The target is a UDP-glycosyltransferases domain-containing protein from Phaseoleae.

Target sequence: MEQRSLHVVALPFPAEGHIKPMFNLAKLLRHKGHKITFVNTQHAHNRLQQSTDLPSFDTGFRFTFVADGLPHDVPPNNFSVILSSTSRSKVAEEFLEMLRSFVENPSQWGPPSCVVVDGMMSTIAMDAAEELGVPVIVFRTYSATATWVTIHVSKVIQEGVMKMQDPG

Starting minibinder: MIDVEKFLKFVSYSPRKRRNAKKYAKILKLLAKAVETGSEDEFRDYFEALKTLTPRELMDFLELADIYLFLVEQENQ

The two are predicted to dock like this:
Amino acid sequence: MEQRSLHVVALPFPAEGHIKPMFNLAKLLRHKGHKITFVNTQHAHNRLQQSTDLPSFDTGFRFTFVADGLPHDVPPNNFSVILSSTSRSKVAEEFLEMLRSFVENPSQWGPPSCVVVDGMMSTIAMDAAEELGVPVIVFRTYSATATWVTIHVSKVIQEGVMKMQDPG
Amino acid sequence: MIDVEKFLKFVSYSPRKRRNAKKYAKILKLLAKAVETGSEDEFRDYFEALKTLTPRELMDFLELADIYLFLVEQENQ
Repeated sequence: MEQRSLHVVALPFPAEGHIKPMFNLAKLLRHKGHKITFVNTQHAHNRLQQSTDLPSFDTGFRFTFVADGLPHDVPPNNFSVILSSTSRSKVAEEFLEMLRSFVENPSQWGPPSCVVVDGMMSTIAMDAAEELGVPVIVFRTYSATATWVTIHVSKVIQEGVMKMQDPG
Repeated sequence: MIDVEKFLKFVSYSPRKRRNAKKYAKILKLLAKAVETGSEDEFRDYFEALKTLTPRELMDFLELADIYLFLVEQENQ
């Protein structure tokens, strides 16, 4: 990649512990000169309507949202509703159409250079990006359990390598 | 605690993931058991099962596994 400035579309999973790390990554990318479209679900967008750390005058960073089919009054931690197939299907449809519009009618930032997506939303972005030819980078925010699983799988891989090196 | 087959029906919205649901349920049960016991032998079983997936199936499965582990962590809070 030899472009000086990329247009990055960021799609977090709509929980505070996942939005914040993705937003921090997006701010770092913006500081490096890239243009950021930060896409929340409608429900998450409504909760974050009061500004973030970004000033309103940053012409290289924008927030937008996709419909998620959730009632206005769903609590932010009601993950049984937020993760339902109905809501996730709606988000997938809306994200595809949003990404399509960015590709077909690019802004002055150009078409999306890539999508950076939370691991819990990864196939939403991958399905859309495969249709539209946009690269995807999966960004995984680790919970304590996911970190613990990752460490234990790594031990199994290391044991396999040791056995191959010393098969006796 | 989380019933793997009910979980997969609840979160899977695509025909592709639903078609593979039984395969993913088997692997997710291995993950659940490995997490419950902390056993390296059971994590090995999980890792070996991951190797049976095509690259696309693995991406689909890892999304589902991330959601599963997230919900397990929420239930423990």

Every structure here, and the effect of every sequence change, is inferred from a computational prediction rather than measured.

The first candidate combines F10I, F47V, F70S and E73R, which together make predicted binding far weaker. In the starting binder, F10 on helix 1 lies against target S80, L83 and S84, and F47 on helix 3 touches target V153. On helix 4, F70 nestles among target F13, F79, L83 and M120, while E73 hydrogen-bonds to target S143. The candidate has no reliable pose to compare with this. Replacing a well-enclosed ring with serine at position 70 is a plausible cause, but the substitutions cannot be separated.

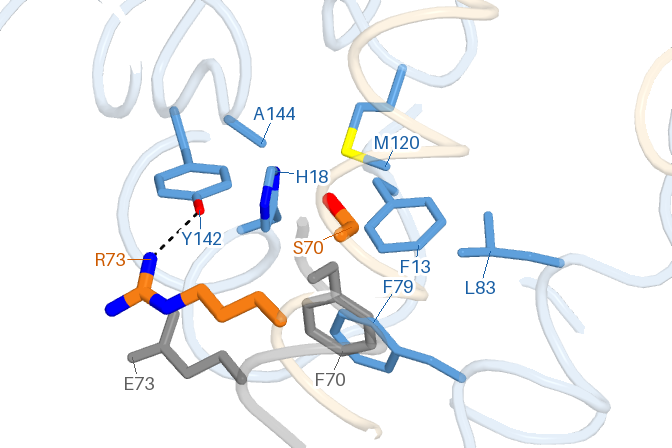
F70S and E73R near target F13, F79, L83 and M120, with old side chains gray, new ones orange and target residues blue. Throughout, dashed lines are the polar contacts of just the one model drawn; the description keeps to bonds found in a majority of the models.

The I67M variant is predicted to engage the target less strongly than the starting design does. Binder I67, on helix 4, rests on target L83 and M120. Methionine keeps these contacts and also reaches target R88, so lost contacts do not explain the decline. A compact, branched side chain may suit this hydrophobic spot better than a long, flexible one.

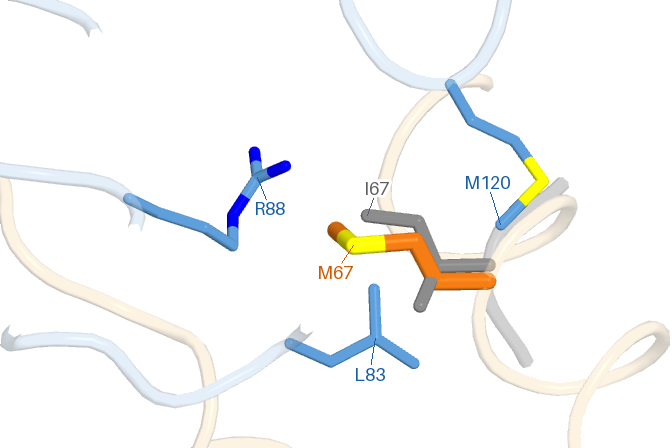
I67M with target L83, R88 and M120.

Where F43Q is made, the binder's predicted affinity climbs. F43, on helix 3, touches target W148 and V149. Glutamine retains only W148, but binder A34 and Y46 now meet that tryptophan too. Removing the ring may let the surrounding helices settle against the target differently. F43Q is carried forward.

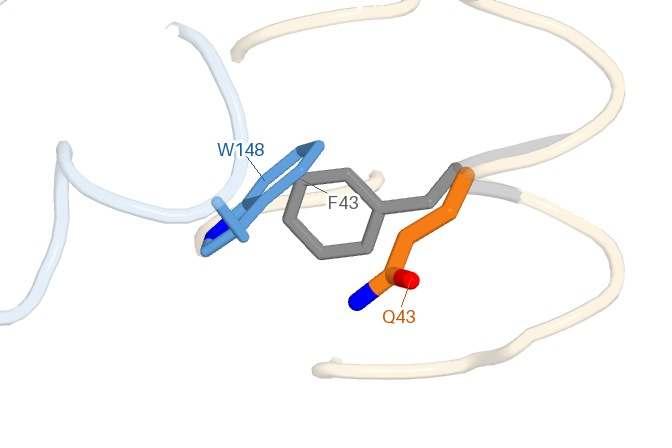
F43Q beside target W148, with the old binder overlaid on the new pose.

With F10H added, the binder outperforms the best design so far in the prediction. Both residues touch target S84 and make a backbone hydrogen bond with target S85. Phenylalanine merely leans on target S80, whereas histidine hydrogen-bonds to its side chain and backbone, and binder V11 gains contact with target L83. A ring with polar nitrogens appears better matched to this serine-rich stretch. F10H is kept alongside F43Q.

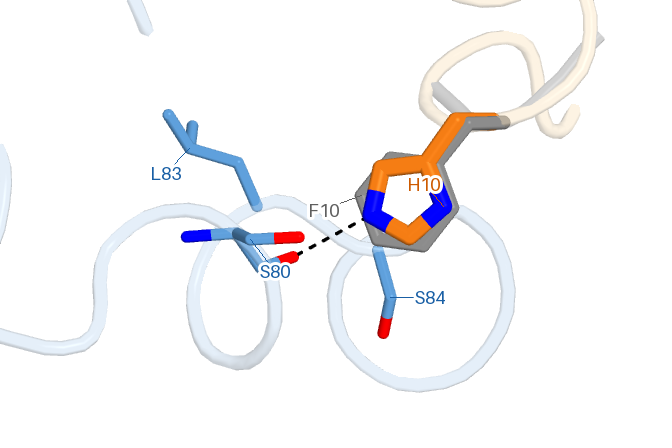
F10H with target S80, L83 and S84.

Together, Y13F, K51R, R56A and L69S make predicted binding essentially no different. At binder position 13, in the loop after helix 1, phenylalanine keeps the tyrosine's contacts with target S85, R88, S89, A92 and I124. The other new side chains make no lasting contact. Helix 3 thus gives up the hold of K51 on target V156 and E159, and helix 4 loses both the salt bridges from R56 to target D127 and E130 and the contact of L69 with target A146. These interactions look dispensable, although opposing effects could be cancelling. None of the substitutions is kept.

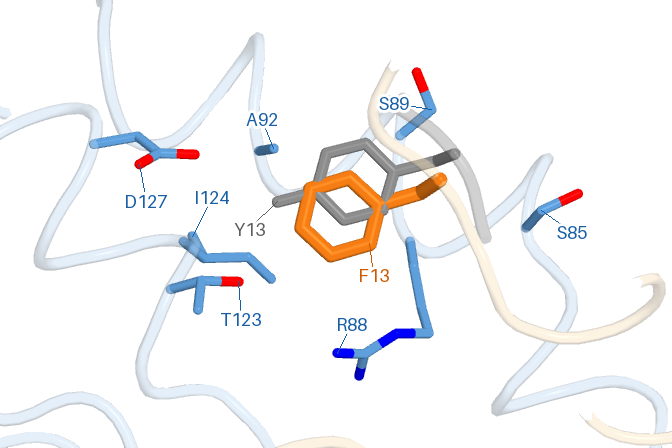
Y13F among target S85, R88, S89, A92, T123, I124 and D127.

The Q43I variant is expected to engage the target less strongly than the best design so far. Isoleucine keeps the glutamine's contact with target W148 and adds target H152, while binder L31 loses target V149. Both phenylalanine and isoleucine fare worse than glutamine here, which suggests that a flexible, polar side chain suits this position better than hydrophobic bulk. Q43 stays.

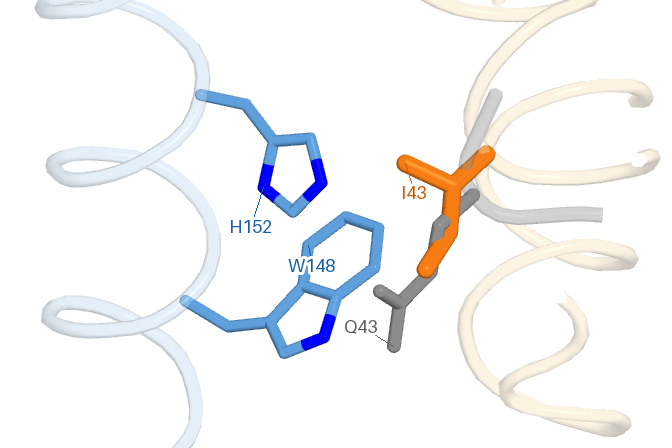
Q43I with target W148 and H152.

Where L69F is made, predicted affinity is about preserved. On binder helix 4, the leucine touches target A146, whereas the larger ring meets target T145 and V149, and binder V35 loses its own contact with T145. This looks like an exchange of comparable contacts. Serine here was also part of a neutral candidate, so position 69 seems tolerant. L69 is retained.

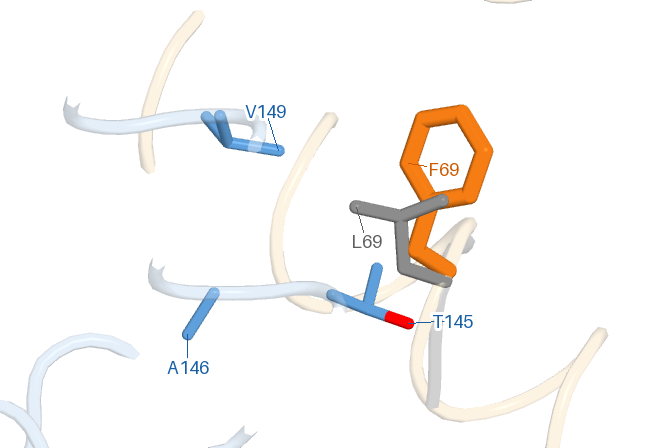
L69F with target T145, A146 and V149.

Carrying H10F, Q43F, K51E and E63A, the binder is predicted to underperform the best design so far by a wide margin, and no dependable pose emerges. The first two substitutions undo the earlier gains, but the starting design docks with both phenylalanines, so suspicion falls on the other pair. K51E puts a negative charge where the lysine paired with target E159. E63A removes a helix 4 glutamate that forms a salt bridge with target R88, touches target M120, and hydrogen-bonds to the side chain of target T123 and the backbone of S122 and T123. Alanine cannot supply that network, making E63A a likely contributor, though it is not tested alone.

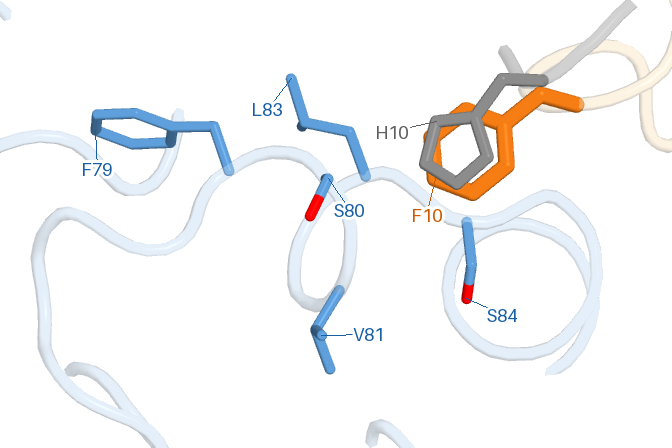
H10F near target F79, S80, V81, L83 and S84.

D66L makes predicted binding weaker. Binder D66, on helix 4, forms a salt bridge with target R140, which leucine trades for contacts with target G119 and A146. Elsewhere, binder Y46 and L50 pick up target H152, and binder H10 loses its hydrogen bond to the side chain of target S80. The added nonpolar contact apparently cannot make up for leaving the arginine without its counter-charge. The substitution is dropped.

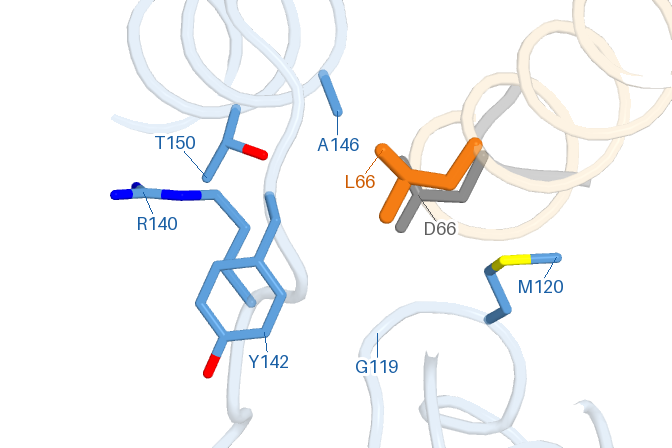
D66L with target G119, M120, R140, Y142, A146 and T150.

In the model, the Y13W variant engages the target less strongly than the best design so far. The binder's tyrosine fits among target S85, R88, S89, A92 and I124, but tryptophan makes no persistent contact at all. Nearby, binder H10 loses its hydrogen bonds to target S80 and its contact with S84. The double ring is probably too large for the site, dislodging this end of the binder. Y13 stays.

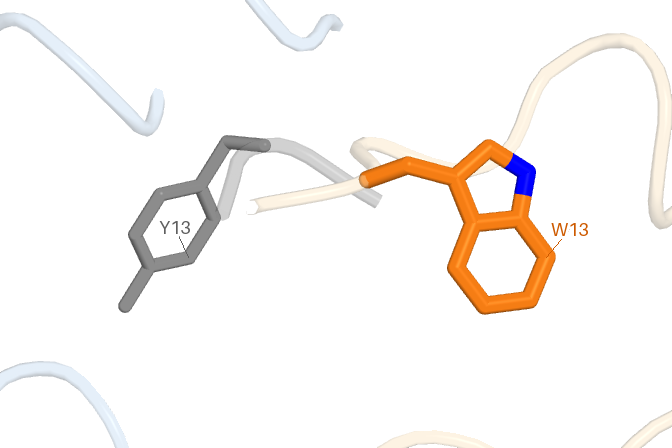
Y13W, with the old binder overlaid on the new pose and no target residue near enough to draw.

Where K17P, F47Y, R56M and D66E are made together, predicted affinity climbs. Proline at binder position 17, in helix 2, gives up the lysine's hydrogen bond to target T123 but also removes a positive charge from beside target R88. Binder Y13 now hydrogen-bonds to T123 and to the backbone of target I124. Y47 keeps the phenylalanine's current contact with target V156 and adds H152, while M56 abandons the salt bridges to target D127 and E130. E66 preserves the bridge to target R140 and reaches target G119 and M120, though it also approaches the like charge of target D118. This candidate alone cannot show which change is responsible, and all four are carried forward.

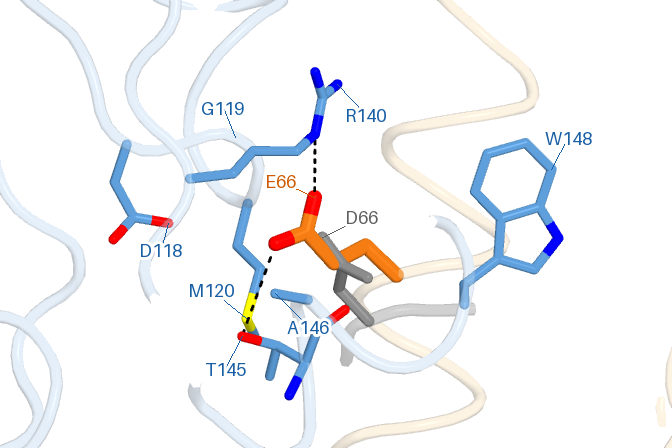
D66E with target D118, G119, M120, R140, T145, A146 and W148.

With E66D, which reverses just one of those substitutions, the binder underperforms the best design so far in the prediction. Aspartate still pairs with target R140 and avoids target D118, but no longer touches target G119 and M120. The glutamate therefore contributes in its own right, presumably because its extra methylene lets it fill the space while keeping the salt bridge. E66 is retained.

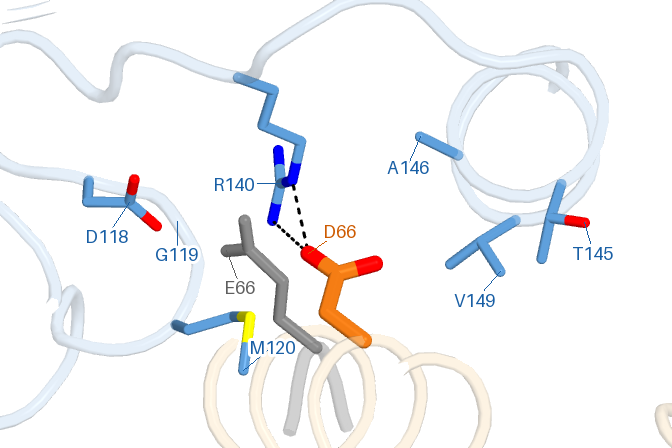
E66D with target D118, G119, M120, R140, T145, A146 and V149.

Y13G makes predicted binding far weaker. The binder loses the ring that lay among target S85, R88, S89, A92 and I124, along with its hydrogen bonds to target T123 and I124. Glycine offers only a backbone hydrogen bond to S89. Other contacts suffer too, as binder V11 loses its backbone bond to target R88 and binder I67 leaves target L83. An empty site and a more flexible loop could both contribute, and the tyrosine is kept.

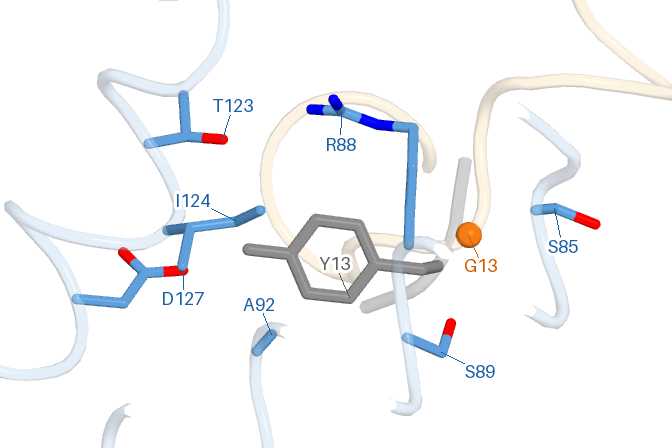
Y13G among target S85, R88, S89, A92, T123, I124 and D127.

The Y13H variant is predicted to engage the target less strongly than the best design so far, though the drop is smaller than with glycine. Histidine touches target R88, S89 and I124 and hydrogen-bonds to T123 and the backbone of S89. It misses target S85 and A92 and the backbone bond to I124. Taken with the other variants, this suggests a site sized for a six-membered ring, which histidine only partly fills. Y13 again stays.

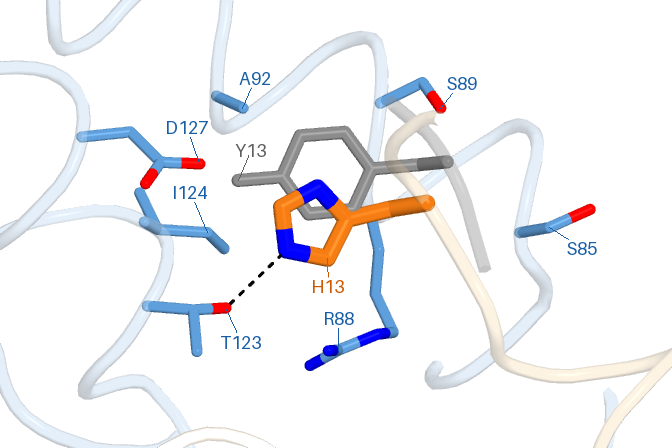
Y13H among target S85, R88, S89, A92, T123, I124 and D127.

Where E66Q is made, predicted affinity falls sharply. Glutamine has nearly the same shape as the binder's glutamate and still touches target M120, but it loses target G119 and replaces the salt bridge to target R140 with a neutral hydrogen bond. Contacts also shift elsewhere, with binder Y47 leaving target H152 and binder I67 leaving target L83. Relief from repulsion by target D118 evidently does not compensate. Across leucine, aspartate and glutamine, the likeliest reading is that position 66 needs both negative charge and reach, so E66 remains.

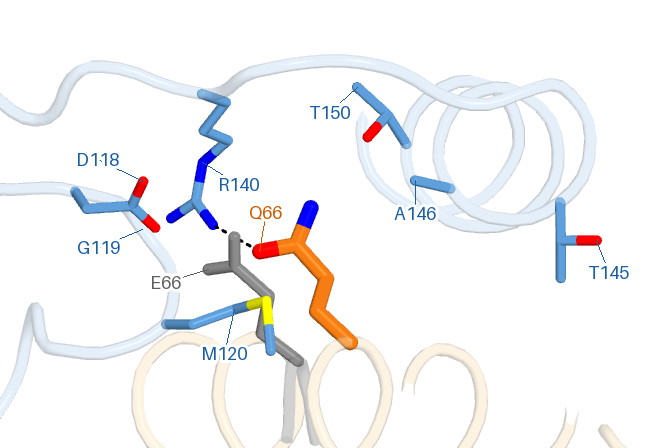
E66Q with target D118, G119, M120, R140, T145, A146 and T150.

The best design overall carries F10H, K17P, F43Q, F47Y, R56M and D66E. It has a confidently modelled interface and is predicted to bind far more strongly than the starting design.

Final minibinder: MIDVEKFLKHVSYSPRPRRNAKKYAKILKLLAKAVETGSEDEQRDYYEALKTLTPMELMDFLELAEIYLFLVEQENQ

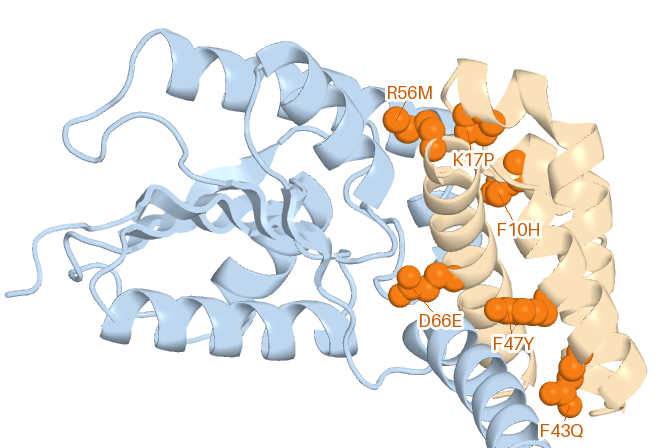
The whole final complex, with the target pale blue, the binder pale orange and the side chains that differ from the start as orange spheres.

Against this target, the predictions favor a binder whose helix 4 combines acidic anchors with hydrophobic packing. Glutamate at binder position 66 pairs with target R140 while reaching G119 and M120, and shorter or uncharged replacements fare worse. Binder E63 ties into target R88, S122 and T123, and binder F70 fills the patch formed by target F13, F79 and M120. Both look worth preserving, although each was changed only in combination. Between them, isoleucine at position 67 suits target L83 and M120 better than methionine does.

At the binder's N-terminal end, the predictions favor histidine at position 10, hydrogen-bonding to target S80, and tyrosine at position 13, filling the site between target S85, R88, A92 and I124. Phenylalanine may serve at 13, but that was tested only in combination and before the tyrosine gained its hydrogen bonds. Tryptophan, histidine and especially glycine are best avoided there. On helix 3, glutamine is preferred to phenylalanine or isoleucine at position 43, near target W148. Binder positions 56 and 69 appear forgiving, and extra hydrophobic contact brings no predicted gain when it displaces a neighbor or costs the charge pair with target R140.